The target was an outer membrane protein beta-barrel domain-containing protein from Cytophagales.

Target sequence: MKTNLFATALTLALLMGWAWAHAQVRLDLESGLVLGTNYNKVRIPNQGGTTFNLAEDLSVKPKVFYRIRLGYTIADRHTISALYAPLTVRYEGAFPQPVNYNNVVFPADRATTAYYTFNSYRLTYRYDFVRRERWRVGAGLTAKIRDANVRLVSENRDTGYDNVGFVPLLNVYAAYRPTEQWTILVEGDALGSRFGRAEDIFAGLAYQLSPAVGLKAGYRVVEGGADVDDVYNFTWINYASVGLLVNF

Starting nanobody, numbered sequentially: QLQLVETGGGLVKPGGSLRLSCVVSGFSIRLSSLAWVRQAPGKELEWVSSINSISGRAYYEDSVKGRFTISTDNAKNTLYLQMSSLKPEDTAVYYCARKELGWLPIPGKYDHWGQGTQVTVSS

Backbone model:
């Protein structure tokens, strides 16, 4: 047993080194502005709670977002990536009617702050089944941990509802390179079902500044929600995105 | 296999302090929301406090806000409730509970409970 431990460790180290020599790492640092929410509808609890729409009833505050994705591509076709995408959007104003949220009644016409949190942590595997001079198209699977919270604060009232869950998603990627420097791309994760939906889609342009460094700019939507026994929430968030792409 | 074990209860005078511990085995608290729930004699279960172990966000029932503090030690896989300024109304059996990870849009429910620890506040 002990005589095999050193050989096993050395073998694993050599295999990891070989995989690294044949793999490419890409860092995608994305930031920009939340342009607003088309809607952010909430009813919690789904039985007895008040339906409100944060986008209509309160005013959204400006938000600079960021997302970090680290990708690892093997044999120019297999990409494993991890995403860290925290987001909290703040709304301020006063509700035009009393709101029963999370079994707390918030009075009408009182200063109220809402914090909508949607933190997304994702692990994605993608296979690129089209790999041409000008085209790359792939599909895959994403495992997402959703860490969501809606918090209302008014005077001495302060309550929030956490929803942490696992969400499998379909990943898609399509890129067209009309030139060596320019790429038009659409990428993201999506799932639709009778219980709800979840989409996170980017569409935009990338420009290759050097072999190692590129830029991207475009539009991202994060959209989805659920209507189930305990929770009703549907949200559409618009992003104006820019990003730095670093290849190692 | 999955177990939550509460300790730290006891008899304490009004104004006193106790720290409850909930040692978790069989799963990691790092990806779970955890809660303290109490039941006073002859009363229904009452939610006391909860914490999201991923973000550290903590919530408190109004009557304990400012007096109780919920926390976790991920290395020891342990949930704590630091109770101070205790009142006779805090007398109850205190349970720790885990909220399961949700599936798709369906939120998780409290699926595992400890056996409880008695806290008695009297002179």
């Amino acid at each position: 047993m002990k005589t095999n431990l050193f050989a096993t460790a050395l073998t694993l180290a050599l295999l990891m080194g070989w995989a690294w020599a044949h793999a490419q790492v890409r860092l995608d640092l994305e930031s920009g502005l939340v342009l607003g929410t088309n809607y952010n509808k909430v009813r919690i609890p789904n039985q007895g709670g008040t339906t409100f729409n944060l986008a209509e009833d309160l005013s959204v505050k400006p938000k600079v977002f960021y997302r970090i994705r680290l990708g690892y591509t093997i044999a120019d076709r297999h990409t494993i990536s991890a995403l860290y995408a925290p987001l909290t959007v703040r709304y301020e104003g006063a509700f035009p009617q009393p709101v029963n949220y999370n079994n707390v009644v918030f009075p009408a016409d009182r200063a109220t702050t809402a914090y909508y949190t949607f933190n997304s942590y994702r692990l994605t595997y993608r296979y690129d089944f089209v790999r041409r001079e000008r085209w790359r198209v792939g599909a895959g699977l994403t495992a997402k941990i959703r860490d969501a919270n809606v918090r209302l604060v008014s005077e001495n009232r302060d309550t929030g509802y956490d929803n942490v869950g696992f969400v499998p998603l379909l990943n898609v990627y399509a890129a067209y390179r009309p030139t060596e420097q320019w790429t038009i791309l659409v990428e993201g994760d999506a799932l639709g079902s009778r219980f709800g939906r979840a989409e996170d889609i980017f569409a935009g342009l990338a420009y290759q500044l050097s072999p190692a460094v590129g830029l991207k700019a475009g539009y991202r939507v994060v959209e989805g929600g659920a209507d189930v026994d305990d929770v009703y929430n549907f949200t559409w968030i618009n992003y104006a995105s820019v990003g730095l792409l670093v290849n190692f | 296999q999955l177990q939550l074990v509460e300790t730290g209860g006891g008899l304490v005078k009004p104004g006193g302090s106790l720290r409850l511990s909930c040692v978790v085995s069989g799963f990691s608290i790092r990806l779970s929301s955890l809660a303290w729930v109490r039941q006073a004699p002859g009363k229904e279960l009452e939610w006391v406090s909860s914490i999201n172990s991923i973000s550290g966000r903590a919530y408190y029932e109004d009557s304990v806000k400012g007096r109780f503090t919920i926390s976790t030690d991920n290395a020891k896989n342990t949930l704590y409730l630091q109770m101070s300024s205790l009142k006779p109304e805090d007398t109850a059996v205190y349970y720790c509970a885990r909220k399961e990870l949700g599936w798709l849009p369906i939120p998780g429910k409290y699926d595992h409970w400890g056996q409880g620890t008695q806290v008695t506040v009297s002179s």

All structures and effects on binding described here were computed predictions, not measurements.

## Round 1: P105F

P105, in the binder's CDR3, rested against target F195 and A226. With P105F, the predicted interaction gained strength over the starting design, and this variant became the parent for further replacements. The phenylalanine kept target F195 and exchanged A226 for G196, R197 and A198. Its broad ring probably covered this stretch of strand better than proline could.

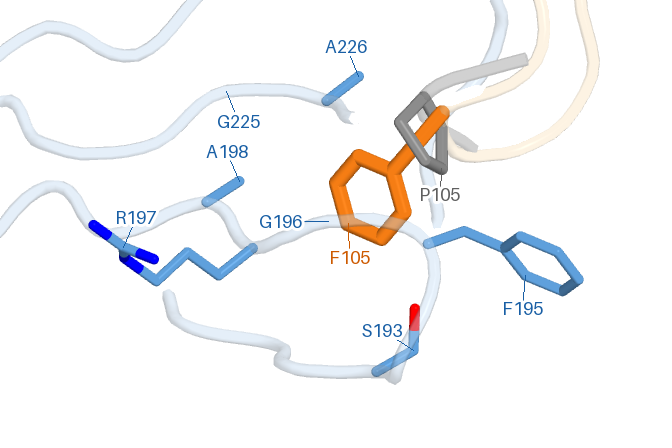
P105F near target F195, G196, R197 and A226, with the old side chain gray, the new one orange and target residues blue. Here and below, any dashes link polar atoms that lie close in one sampled model; the description keeps to bonds found in a majority of the models.

## Round 2: I54L+E100G

In CDR2, I54 lay against target Y121, while E100 in CDR3 had no stable partner on the target. The I54L+E100G variant was predicted to bind more tightly and became the parent. L54 settled against target D147, and binder Y59 lost its contact with target R151. G100 made no lasting contact either. Removing a negative charge may have suited a site containing two aspartates, but neither replacement was tested alone.

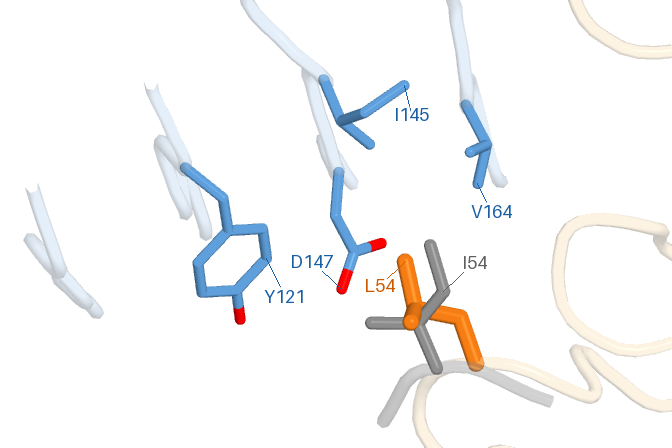
I54L beside target Y121, I145, D147 and V164.

## Round 3: G102I

G102 in CDR3 formed backbone hydrogen bonds with the main chain of target V164 and F166. When G102I was tried, modelled binding dropped sharply, and the parent stayed. The binder could not be placed reliably, so there were no new contacts to read. A branched side chain plausibly obstructed the close approach of the two backbones.

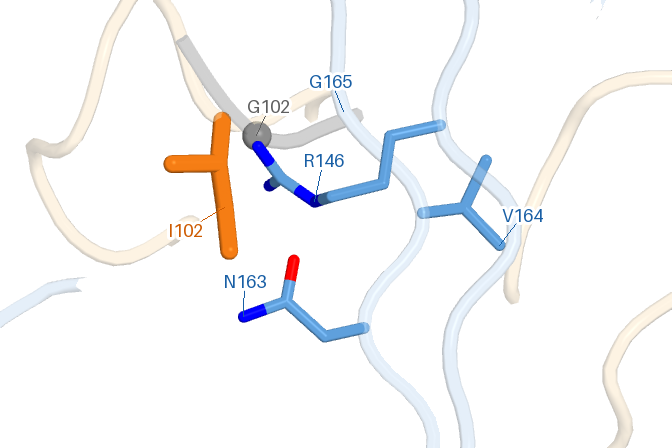
G102I alongside target R146, N163, V164 and G165.

## Round 4: L31E

L31 in CDR1 only grazed target I145 and V164. The L31E variant was expected to bind more weakly than the parent and was set aside. The glutamate found no steady partner. Elsewhere, binder K109 lost a salt bridge to target D230, while binder L54 picked up target V164. A charge beside two hydrophobic side chains was probably unfavorable, though the lost bridge may also have mattered.

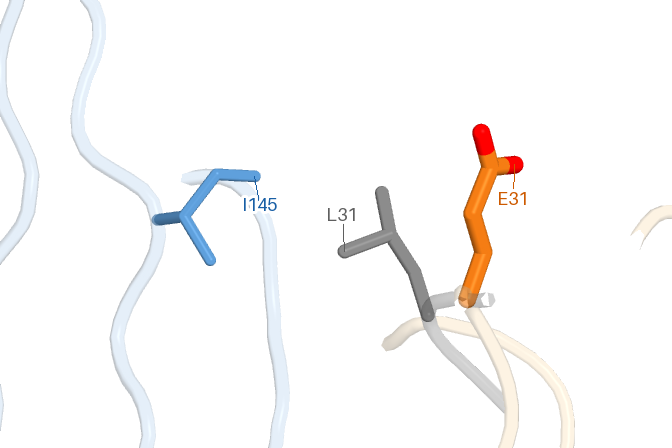
L31E next to target I145.

## Round 5: F105I

The parent's F105 lay over target G196 and R197. Following F105I, predicted binding was greatly reduced, so phenylalanine stayed. Isoleucine touched target F195, G196 and A226 but missed R197, much as proline had. Hydrophobicity alone seemed insufficient here, and the reach and flat face of the ring probably counted.

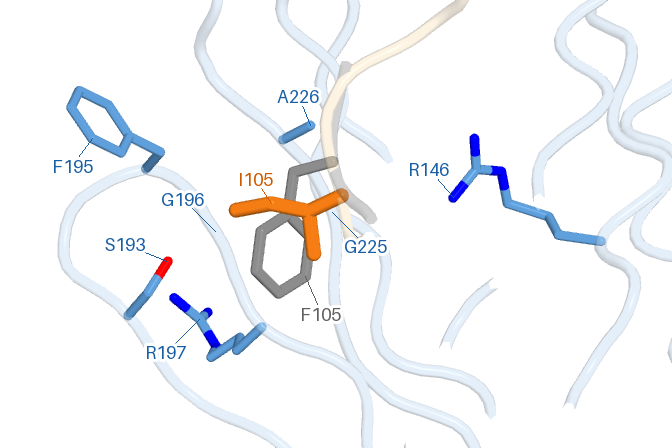
F105I among target F195, G196, R197 and A226.

## Round 6: N52H

N52 in CDR2 hydrogen-bonded to target D147 and D162 and also leaned on the latter. In the prediction, N52H looked like a step backward, and it was not kept. Histidine retained the bond to D147 and still touched D162, but no longer bonded to it. Binder L54 also came away from target D147, and binder L101 from target F166. The smaller amide apparently fitted better between the aspartates.

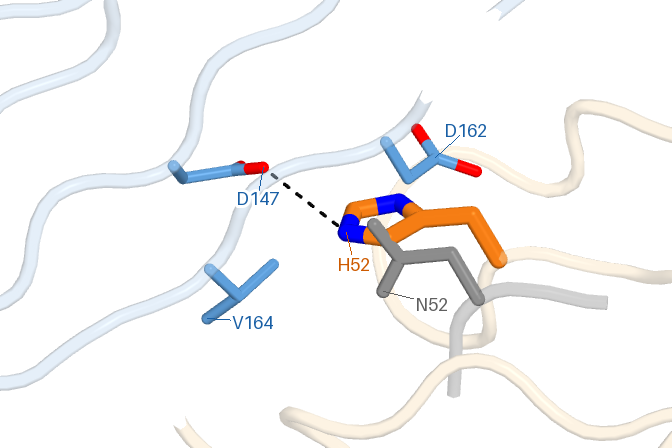
N52H with target D147, D162 and V164.

## Round 7: R30I+R57Q

R30 in CDR1 had no persistent target contact, whereas R57 in CDR2 formed salt bridges with target D147 and D162 and touched N149. With R30I+R57Q, the computed interaction grew stronger, and both replacements passed into the parent.

I30 remained uninvolved, and Q57 lay against target R151 with the salt bridges gone. Binder S33 gained a hydrogen bond to target D162, and binder Y59 regained R151. A neutral side chain may have sat more comfortably beside that arginine, although the credit could not be divided between the two replacements.

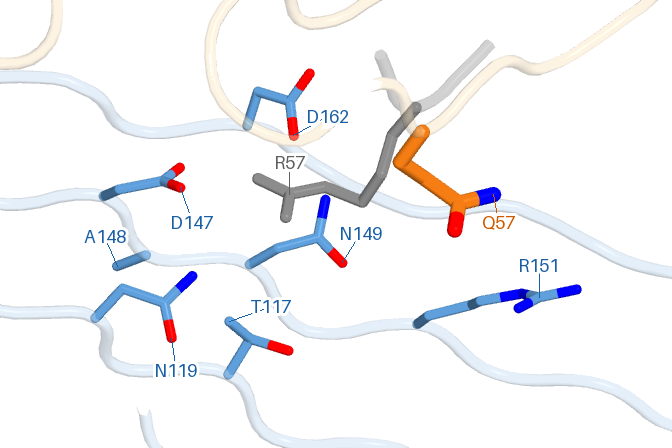
R57Q near target D147, N149, R151 and D162.

## Round 8: L104V

L104 in CDR3 used its backbone to hydrogen-bond with target R146 and the main chain of F166, and it rested on P168. As for L104V, it was predicted to bind about as well as the parent, which was retained. Valine preserved all of these interactions, though binder P107 lost touch with target N163. Since the hydrogen bonds came from the backbone, a shorter hydrophobic side chain presumably sufficed.

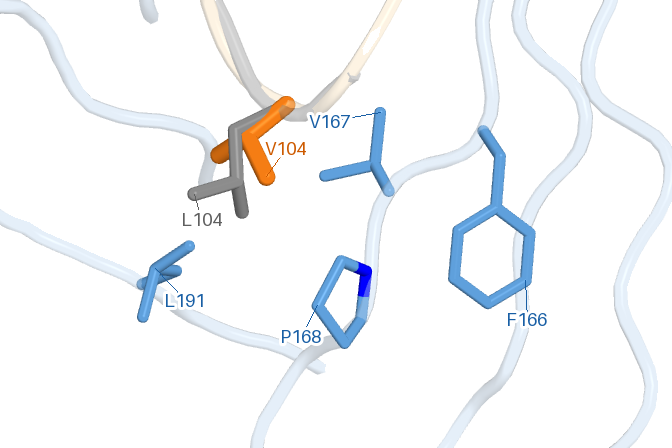
L104V beside target F166, V167, P168 and L191.

## Round 9: Y59S+L104V

Y59 in CDR2 hydrogen-bonded to target N149 and covered R151, T159 and G160, while binder L104 engaged target R146, F166 and P168. When Y59S+L104V was tried, modelled binding held roughly steady, and the parent was unchanged. Valine behaved as before, and the contact between binder P107 and target N163 again disappeared. Serine kept none of the tyrosine's interactions. Because L104V alone had been neutral, Y59 seemed to contribute little, which its contacts would not have suggested.

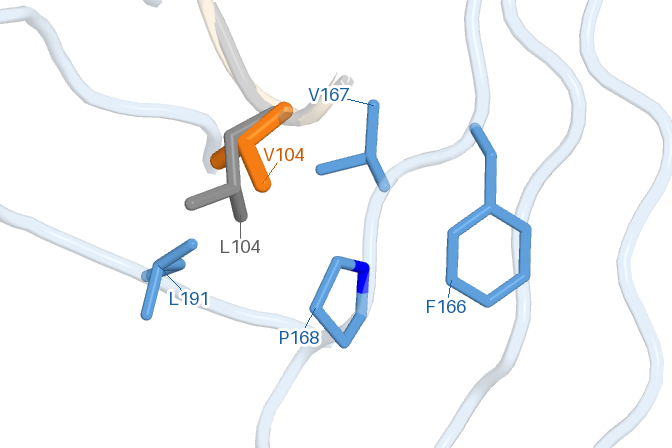
The L104V replacement of this pair, with target F166, V167, P168 and L191.

## Round 10: S55K+F105D

S55 in CDR2 brushed target D147, and binder F105 covered target F195, G196 and R197. The S55K+F105D variant was expected to bind far more weakly than the parent and was dropped. K55 formed salt bridges with target D147 and D162, while D105 bridged to target R146 and touched A226. Binder S33 lost its bond to target D162. The new charge pairs probably could not make up for the missing ring, though the lysine may have carried its own cost.

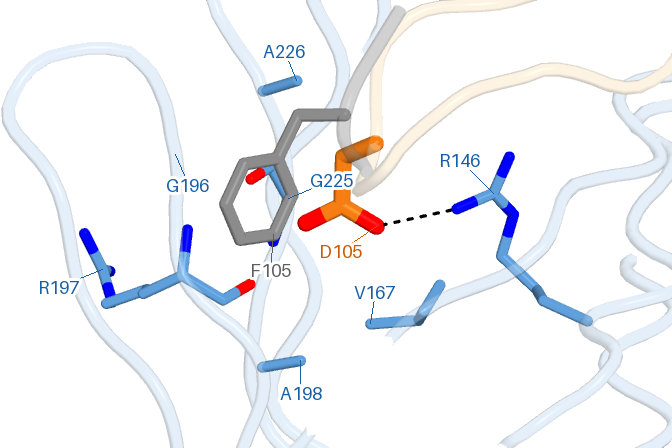
F105D near target R146, G196, R197 and A226.

## Round 11: S55G+F105G

The same binder positions changed again: S55, at the edge of target D147, and F105, over target F195 to R197. Following S55G+F105G, computed binding was much reduced, and the parent stood.

G55 skimmed target Y121 and D147, and G105 made only a backbone hydrogen bond to target N163. Binder I106 gained target F195 and V228, and binder L101 gained I145, but binder S33, N52 and L54 each lost an interaction with the target aspartates. Removal of the ring was again the likeliest cause, although two added glycines could also have loosened the loops.

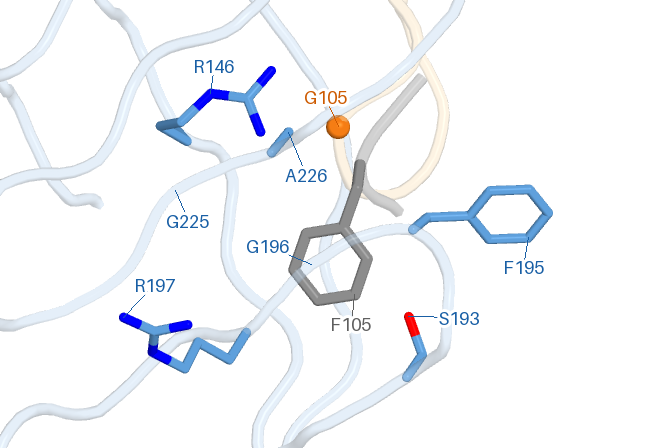
F105G with target F195, G196, R197 and A226.

## Round 12: G102Q

Binder G102 paired with the backbone of target V164 and F166. G102Q looked like a large step backward in the prediction, so glycine stayed. Glutamine preserved the pairing and added hydrogen bonds to target R146 and N163. However, binder L104 lost its bond to R146, and binder P107 its contact with N163. Taken with G102I, this suggested that a bulky side chain here, polar or not, disturbed the seating of the loop.

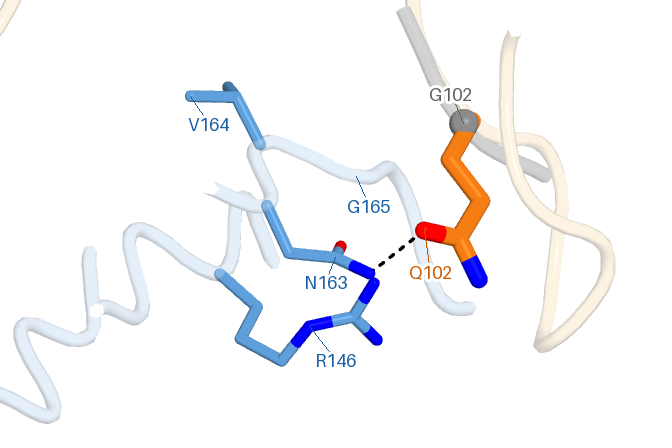
G102Q alongside target R146, N163, V164 and G165.

## Round 13: S33I+K99R

S33 in CDR1 hydrogen-bonded to target D162, and K99 in CDR3 bonded to that residue's backbone. With S33I+K99R, the predicted interaction kept about the strength of the parent, and neither replacement was carried forward. Arginine maintained the lysine's bond. Isoleucine traded the serine's bond for packing against target D162 and V164, and binder L101 gained target I145. The added packing may have offset the lost hydrogen bond.

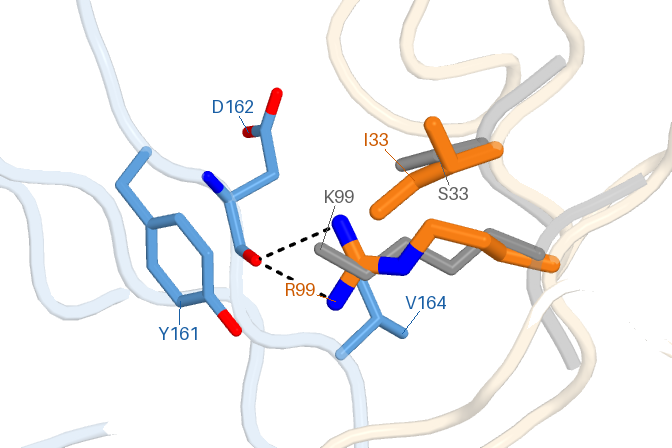
S33I+K99R near target Y161, D162 and V164.

## Round 14: G102I+L104E

Together, binder G102 and L104 supplied backbone hydrogen bonds to target R146, V164 and F166, with the leucine also resting on P168. The G102I+L104E variant was predicted to bind far more loosely and was discarded. No trustworthy arrangement of the complex emerged. G102I alone had done the same, so the effect of the glutamate could not be judged.

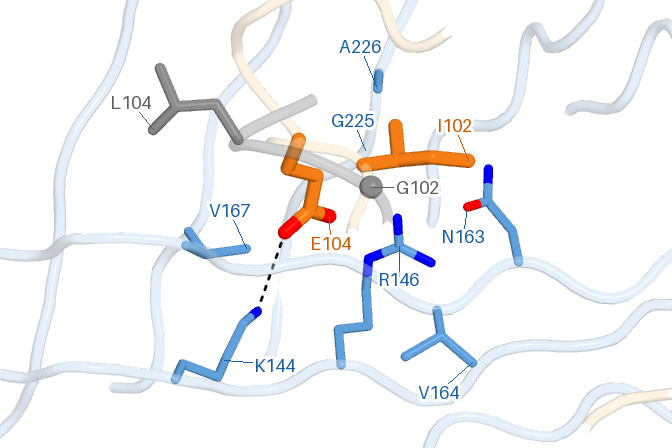
G102I+L104E among target K144, R146, N163, V164 and V167.

## The final design and what the target favored

The best design was the parent from round 7, carrying R30I+I54L+R57Q+E100G+P105F. It was predicted to bind far better than the start, with a confidently modelled interface.

Final sequence: QLQLVETGGGLVKPGGSLRLSCVVSGFSIILSSLAWVRQAPGKELEWVSSINSLSGQAYYEDSVKGRFTISTDNAKNTLYLQMSSLKPEDTAVYYCARKGLGWLFIPGKYDHWGQGTQVTVSS

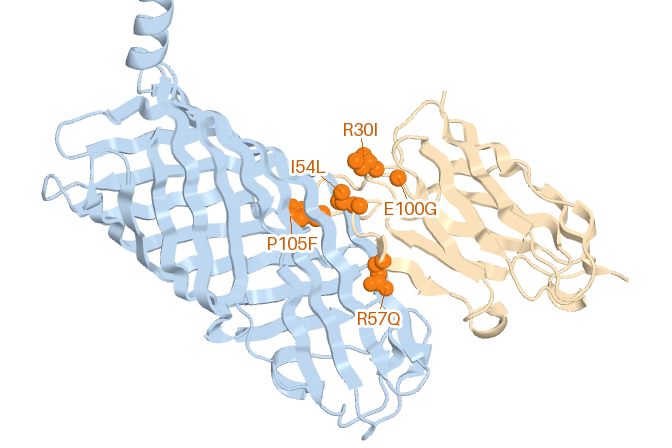
The final complex, with the target pale blue, the binder pale orange and the side chains that differ from the start as orange spheres.

Above all, the predictions favored a CDR3 whose backbone paired with the target strand at V164 and F166, with glycine at binder position 102 and an aromatic ring, phenylalanine, at 105 over target F195 to R197. Binder position 104 accepted leucine or valine. Outside CDR3, asparagine was preferred to histidine at 52, by target D147 and D162, and leucine to glutamate at 31, by target I145.

On the binder, L54 with G100 and I30 with Q57 were favored as pairs, while positions 33, 59 and 99 tolerated the combinations tried. The predictions argued most strongly against adding bulk at 102 or removing the ring at 105, even when the variant gained hydrogen bonds or salt bridges.